Substitutions in an antibody Fv against an ABM domain-containing protein

Target, an ABM domain-containing protein from Sphingomonadales: MADKGFAVLYRWTIEPGHETQFVERWKETTGELRDLHGGLGSCLTREAGGDYVAFARWPSREVRDRAMEQRVTSERPAYVLSFTQTELAVETDMLVPVKGKD

Starting Fv, numbered sequentially along each chain, with H: and L: marking its heavy and light residues and target residues left unprefixed: VH: QVQLVQSGAEVRKPGASVTVSCKTSGYTITNHYMVWVRQAPGQGLEWMGVISKSGTFTYFAQKFKGRVTLTRDTSTSTVFMELSSLRSDDTAIYYCARRRGKYDSSSDDDLRGFWGQGTLVTVSS VL: DIVMTQSPLSLPVTPGEAASISCRSSQSLLLNEDRNQLDWYLQKPGQSPQLLIYLGSNRYTGVPHRFSGSGSGTEFTLKISRVEAEDVGVYYCMQSFPLDTFGQGTKVEIK

Predicted structure:
């Protein structure tokens, strides 16, 4: 069911004291995926236990897979203590669009 | 005025590496992406890859991944493309070109209008 | 991967004639109902490519009005209303988002 879209759920555990570094790198990566690779954006959240969780939207698995194939992976920063991702097919989308900047 | 000036022609043997430079002027190099495109003799244009605005991330077409490195030096406003493990079919003219991001509001009309002059790389035994 | 297919691949023209070049993409270039992510370039003999049309139909700075782009989604056309000798070269369409994919090129020559 690729016509409804594709999403990825991310979770990170970040070494205390490195939150700003993590968020800035996350913003740069997310911006590039939107700017160059067809990404539909992401929302970075933080749960009560301190882990970061992000929900990222893509037009399709194929668009995301191409982006990841093209990307040169660097070593994960040492401050990322754990990382997981879950690939999701979008069943229904009822999000209210967030107003853009401007 | 925006200019992209590339280094001169190179000749290499198979198995060697080559670096092509692209020196920019007339804009701040960290505000735009830079793409690399090549053109083998008698062939069309082929996208190779791109370096991010910060220079931290690079992205390549699959056929070049593992053989191409893009770096930059902000103090000289220069981007470098290194191609390793050269083969004779890497003989081509290599171009740098400035690229906007889709959501760069100030550059909606300022697309890939700025290209370097091209650098011929010849790979022969 | 997206495939960009141009036709014709060779286009001999008489000066003053109109010319029309087609570009077809294997997927829509209106990704999520945004602007058409399709550019047109001309590469004159011995020169770097030069941008003619961006986002399907917008003329780049300094491009003569005899050049026009049209189409949407998967089908695009570049038209030259009256070909001049300086218009010879190879014309490329390019998918500009997600990252760049060129068509094969259309060689325009004076016959």
């Amino acid at each position: 069911m690729a016509d409804k879209g594709f999403a990825v759920l991310y979770r990170w555990t970040i070494e205390p004291g490195h939150e700003t570094q993590f968020v800035e790198r996350w913003k740069e990566t997310t911006g590039e995926l939107r700017d160059l690779h067809g990404g539909l954006g992401s929302c970075l959240t933080r749960e009560a236990g301190g882990d970061y969780v992000a929900f990222a939207r893509w037009p399709s698995r194929e668009v995301r897979d191409r982006a990841m194939e093209q990307r040169v992976t660097s070593e994960r920063p040492a401050y990322v203590l754990s990382f997981t991702q879950t690939e999701l097919a979008v069943e229904t989308d009822m999000l209210v669009p967030v107003k853009g900047k401007d | 005025q925006v200019q992209l000036v590339q280094s001169g022609a190179e000749v290499r043997k198979p198995g060697a590496s080559v670096t092509v430079s692209c020196k920019t002027s007339g804009y701040t190099i960290t505000n735009h992406y830079m793409v690399w495109v090549r053109q083998a003799p008698g062939q069309g244009l082929e996208w190779m890859g791109v370096i991010s605005k910060s220079g931290t991330f690079t992205y390549f077409a699959q056929k070049f991944k593992g053989r191409v490195t893009l770096t930059r030096d902000t103090s000289t406003s220069t981007v470098f493309m290194e191609l390793s493990s050269l083969r004779s079919d890497d003989t081509a003219i290599y171009y740098c070109a400035r690229r906007r991001g889709k959501y760069d509001s100030s550059s909606d009309d300022d697309l890939r209008g700025f290209w370097g002059q091209g650098t011929l790389v010849t790979v022969s035994s | 991967d997206i495939v960009m297919t141009q036709s014709p691949l060779s286009l001999p023209v008489t000066p003053g004639e109109a010319a029309s070049i087609s570009c077809r993409s294997s997927q829509s270039l209106l990704l999520n109902e945004d602007r058409n992510q399709l550019d047109w370039y001309l590469q004159k003999p011995g020169q770097s490519p030069q941008l003619l049309i961006y986002l399907g139909s917008n003329r780049y700075t300094g491009v003569p009005h005899r050049f026009s782009g049209s189409g949407s989604g998967t089908e695009f056309t570049l038209k030259i209303s009256r070909v001049e000798a300086e218009d010879v070269g190879v014309y490329y369409c390019m998918q500009s988002f997600p990252l760049d994919t060129f068509g094969q090129g259309t060689k325009v020559e004076i016959k």

All structures and binding effects described here were computed, and none was measured.

The H:S52Q/L:F97L/L:P98A variant was predicted to bind far less strongly than the starting baseline. H:S52 in CDR-H2 had hydrogen-bonded to E32, while L:F97 and L:P98 in CDR-L3 had covered the stretch from R34 to G38 between them. The variant could not be placed reliably on the target, and no single substitution could be blamed.

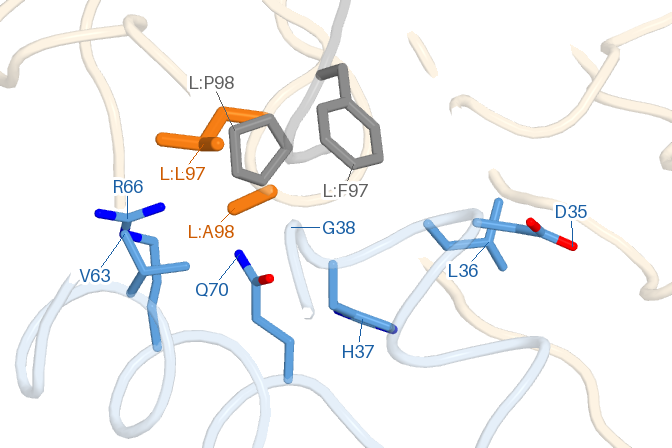
L:F97L and L:P98A near target L36, H37 and G38, with old side chains gray, new ones orange and target residues blue. The close-ups each come from a single predicted structure, whose polar contacts are dashed; the description keeps to bonds found in a majority of the models.

H:F57L weakened predicted binding relative to the baseline. This CDR-H2 phenylalanine had lain against R25, E28 and E32 on a target helix, and against R71. The leucine complex was too uncertain to interpret, but a shorter, branched side chain probably spanned those long charged residues less well.

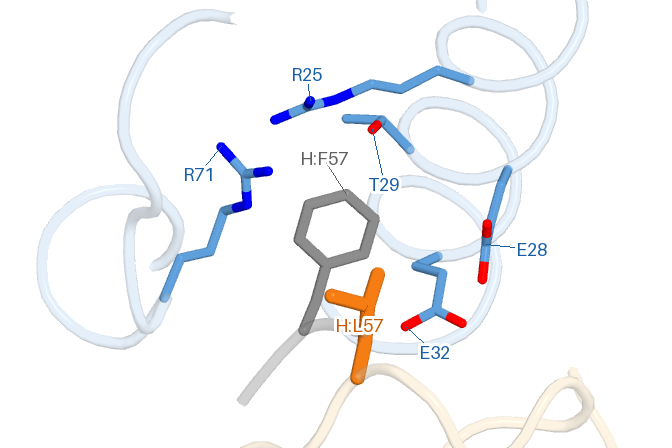
H:F57L with target R25, E28, E32 and R71.

The L:L99N variant was a worse binder than the baseline in the prediction. The CDR-L3 leucine had packed against L36 and H37 and made a main-chain hydrogen bond with L36. No dependable binding mode emerged, perhaps because a small polar amide replaced that packing poorly.

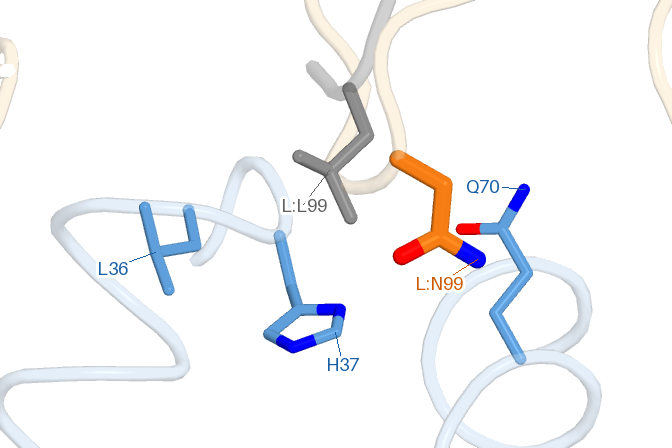
L:L99N with target L36, H37 and Q70.

H:Y33H/H:K102R/L:L99Q was expected to bind less strongly than the baseline. All three original residues had gripped the end of the helix: H:Y33 in CDR-H1 hydrogen-bonded to D35 and touched L36, H:K102 in CDR-H3 held the D35 backbone, and L:L99 held that of L36. The new complex was again unresolved, leaving the cause open.

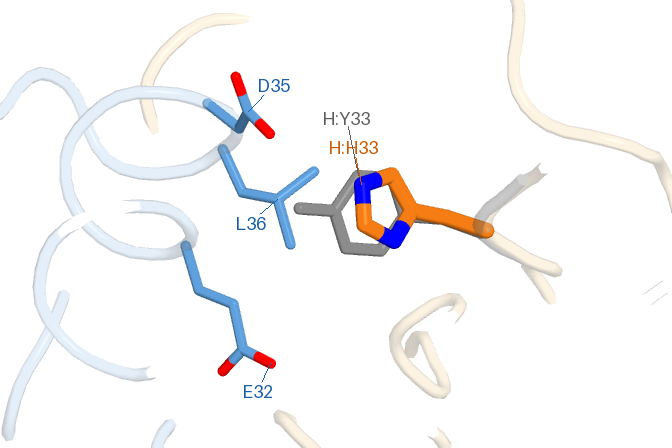
H:Y33H, laid onto the earlier design's pose, with target E32, D35 and L36.

L:P98S bound far more tightly than the baseline in the model, and was carried forward. Proline had rested against H37 and G38, whereas serine hydrogen-bonded to Q70. Its neighbor L:F97 gained a main-chain hydrogen bond with G38, although L:L99 lost its packing on L36 and H37. Removing the proline ring plausibly let CDR-L3 settle into better hydrogen-bonding geometry.

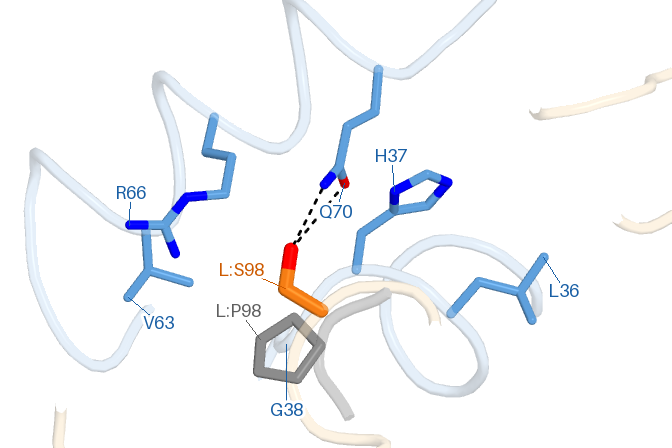
L:P98S with target H37, G38 and Q70.

The H:S52D/H:T58R/L:L55M variant was predicted to be a far worse binder than the new baseline. H:S52 had only grazed E28 and E32, but aspartate pressed a negative charge against E32, and H:F57 lost contact with E28. Position H:58 remained marginal and L:55 stayed off the target. Repulsion was the likeliest explanation, though it was not tested alone.

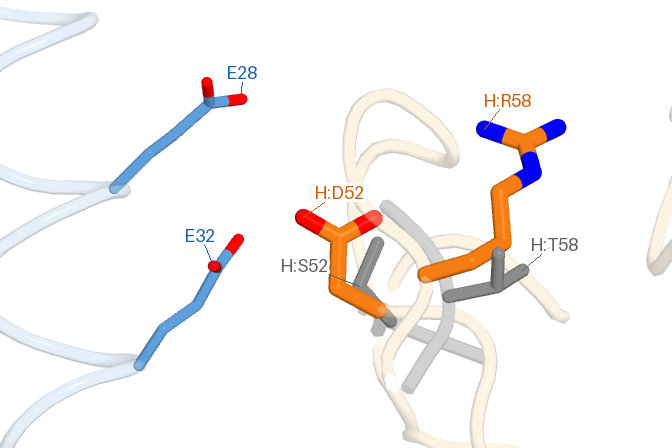
H:S52D and H:T58R with target E28 and E32.

H:Y59H was computed to bind less strongly than the baseline. The CDR-H2 tyrosine had hydrogen-bonded to both E32 and R71. Histidine kept the bond to E32 and still touched H37 and R71, but lost the bond to R71 and the packing on E32, L36 and Q70. The smaller ring was apparently too short to bridge the site.

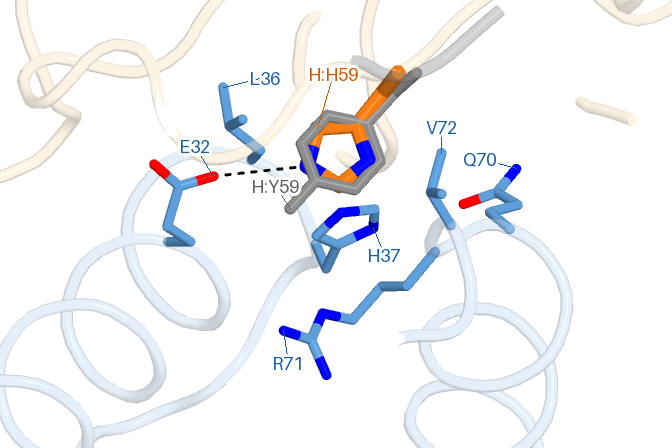
H:Y59H with target E32, L36, H37, Q70 and R71.

With H:K102N/L:R35I/L:F97L, predicted binding was looser than the baseline's. Asparagine added hydrogen bonds to the backbone of R34 and D35. On the light chain, isoleucine gave up a faint CDR-L1 contact with the target's C-terminal tail, and leucine kept the G38 contacts but no longer reached V63. Either loss could have outweighed the added bonds.

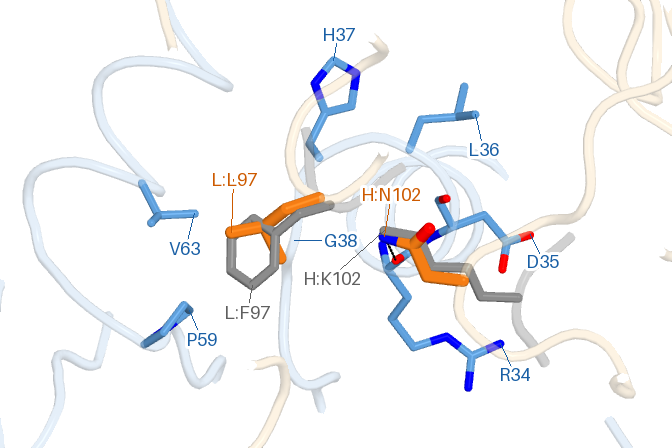
H:K102N and L:F97L with target R34, D35, G38 and V63.

The H:F57H/H:R100N/L:L99H variant was modelled as about as good a binder as the baseline, which was retained. H:H57 preserved the packing on E28 and E32 and added a hydrogen bond to E32. L:H99 kept the L36 main-chain bond, hydrogen-bonded to Q70 and reached R66, while H:100 stayed out of contact. The Fv also shifted, pulling H:Y59 and H:R99 off L36 and breaking the H:R99 bond to D35, so gains and losses may have cancelled.

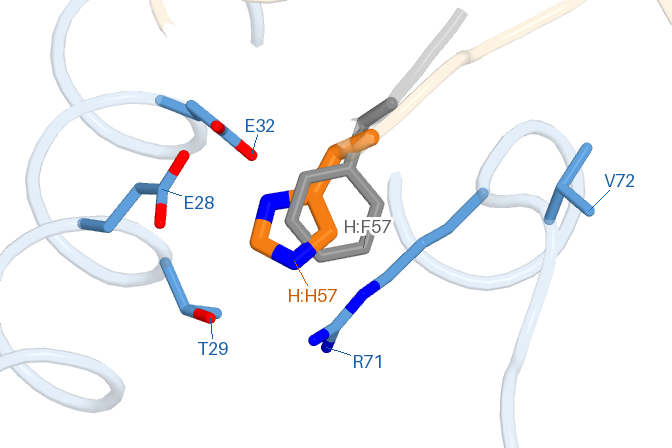
H:F57H with target E28 and E32.

H:K102Q was expected to bind about as strongly as the baseline and was not kept. Lysine had packed against D35 and bonded to it through its own backbone. Glutamine did the same, added bonds to the D35 main chain and touched R34. The extra contacts brought no clear benefit, but the positive charge seemed dispensable.

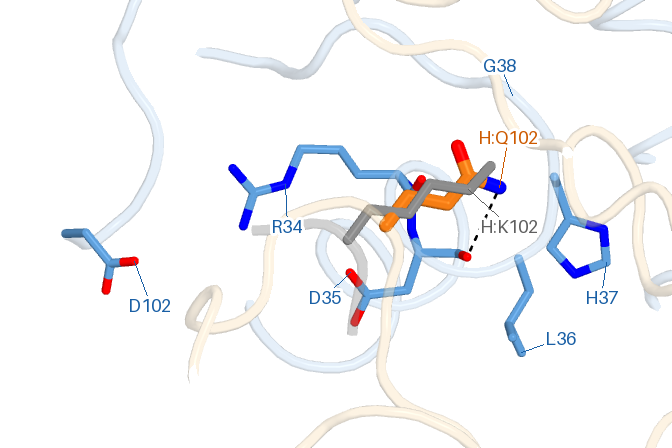
H:K102Q with target R34 and D35.

H:Y103S bound about as tightly as the baseline in the prediction, so the baseline stood. The CDR-H3 tyrosine had leaned on R34, whereas serine made no lasting contact; elsewhere, L:L31 came against G38. The ring probably contributed little.

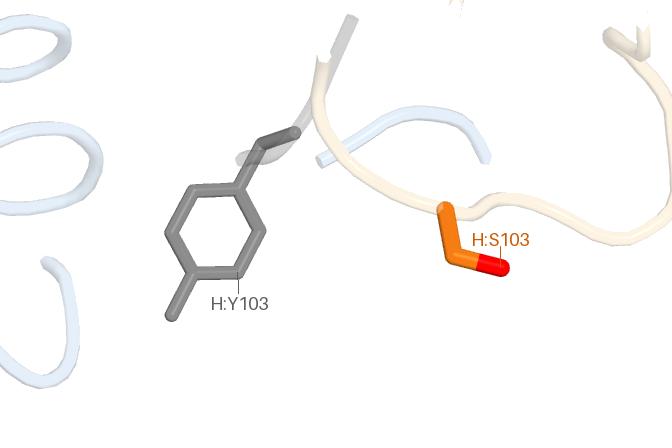
H:Y103S, with the old binder laid onto the new pose and no target residue close enough to draw.

The H:K102N variant was predicted to be a better binder than the baseline and replaced it. Asparagine kept the packing on D35 and bonded to its backbone through both main chain and side chain. H:K53 gained a salt bridge with D35, L:L31 touched G38, and L:N32 bonded to the V98 backbone. A short amide may suit this helix end, although glutamine had made similar contacts without a gain. The result also pointed to the light-chain substitutions as the liability in the earlier H:K102N triple.

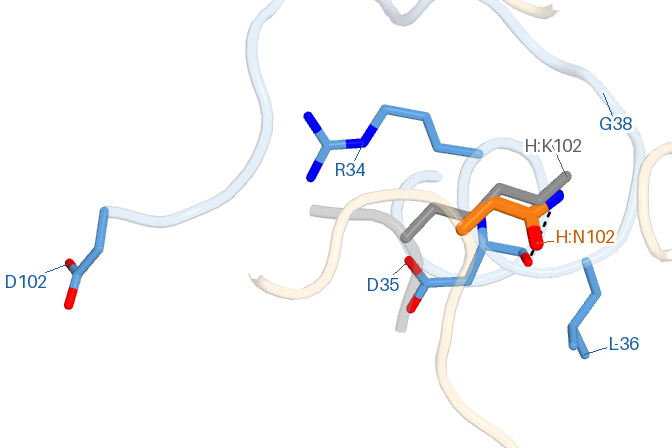
H:K102N with target R34, D35 and L36.

H:S54W/H:R99N/L:L31V was computed to bind far less strongly than this baseline. Tryptophan traded a CDR-H2 hydrogen bond to E28 for packing alone. Asparagine lost both the arginine's bond to the D35 backbone and its contact with L36, and valine left G38 and merely brushed L40. The backbone bonds from H:N102 to D35 and from L:N32 to V98, gained in the previous variant, were also partly or wholly lost. The damage could not be apportioned.

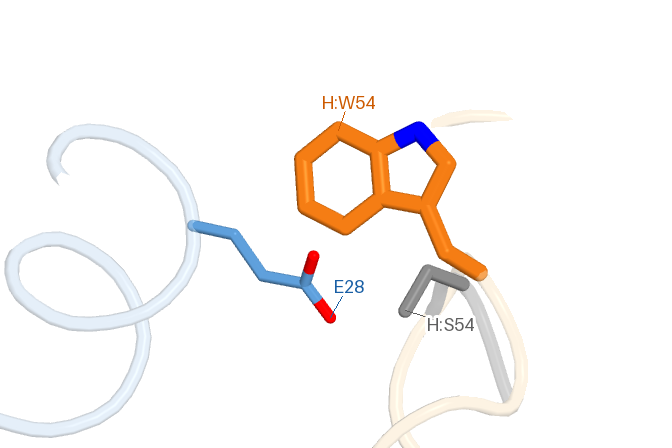
H:S54W with target E28.

H:T56R/H:F57R/H:S107N tightened predicted binding and became the baseline. Where threonine had scarcely reached E28, H:R56 formed a salt bridge with it and packed against R25. H:R57 left E28 but stayed on E32, lay against R71 and hydrogen-bonded to the V72 backbone. H:107 remained off the target. The arginines probably suited the acidic helix face, despite sitting near R25 and R71, but neither was tested separately.

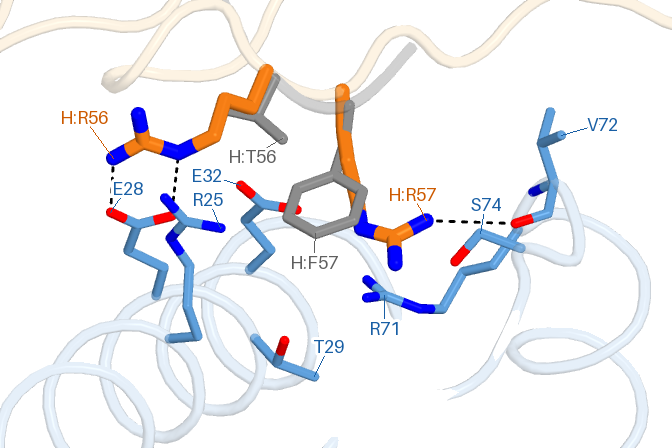
H:T56R and H:F57R with target R25, E28, E32, R71 and V72.

The H:Y59M/L:L31A/L:L99V variant was a worse binder than the baseline in the model. Methionine preserved the packing on L36, H37 and R71 but lost the tyrosine's hydrogen bonds to E32 and R71. Alanine withdrew from G38, and valine kept L36 and Q70 but lost H37. This agreed with a need for the tyrosine hydroxyl, though the two shortened side chains may also have contributed.

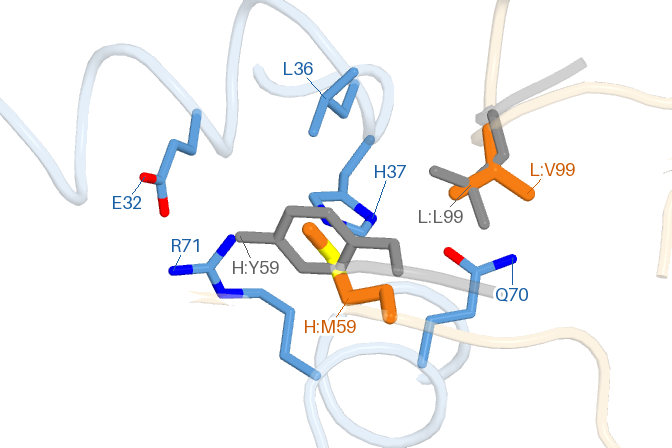
H:Y59M and L:L99V with target E32, L36, H37, Q70 and R71.

The best design carried H:T56R/H:F57R/H:K102N/H:S107N/L:P98S and was predicted to bind far better than the start, with a confidently modelled interface: VH: QVQLVQSGAEVRKPGASVTVSCKTSGYTITNHYMVWVRQAPGQGLEWMGVISKSGRRTYFAQKFKGRVTLTRDTSTSTVFMELSSLRSDDTAIYYCARRRGNYDSSNDDDLRGFWGQGTLVTVSS VL: DIVMTQSPLSLPVTPGEAASISCRSSQSLLLNEDRNQLDWYLQKPGQSPQLLIYLGSNRYTGVPHRFSGSGSGTEFTLKISRVEAEDVGVYYCMQSFSLDTFGQGTKVEIK

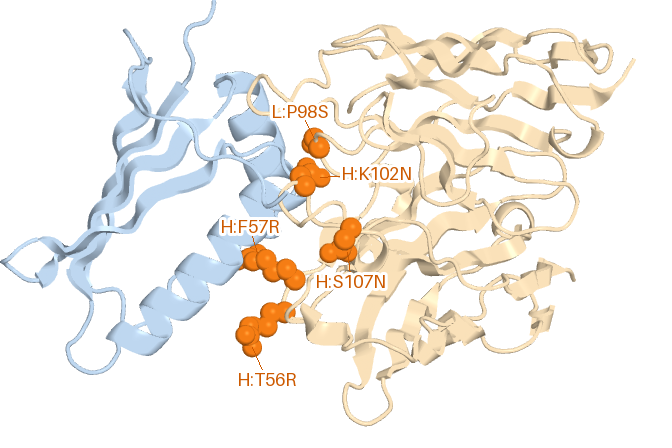
The final complex, with the target pale blue, the binder pale orange and side chains that differ from the start as orange spheres.

Overall, the predictions favored a binder that hydrogen-bonded along the target helix from E28 to L36 and into the adjoining loop. D35 and L36 were held by H:Y33, H:K53, H:R99 and a short amide at H:102. Tyrosine was preferred at H:59, bridging E32 and R71, and arginines at H:56 and H:57 together suited the surface around E28 and E32. In CDR-L3, the favored arrangement was phenylalanine at L:97 against G38 and V63, serine at L:98 bonding to Q70, and leucine at L:99, with histidine tolerated there in one combination.

The predictions argued against proline at L:98, leucine at H:57, histidine at H:59 and asparagine at L:99. Less certainly, because the evidence came from combined substitutions, they disfavored an acid beside E32 and shorter side chains at H:99, L:31 and L:97.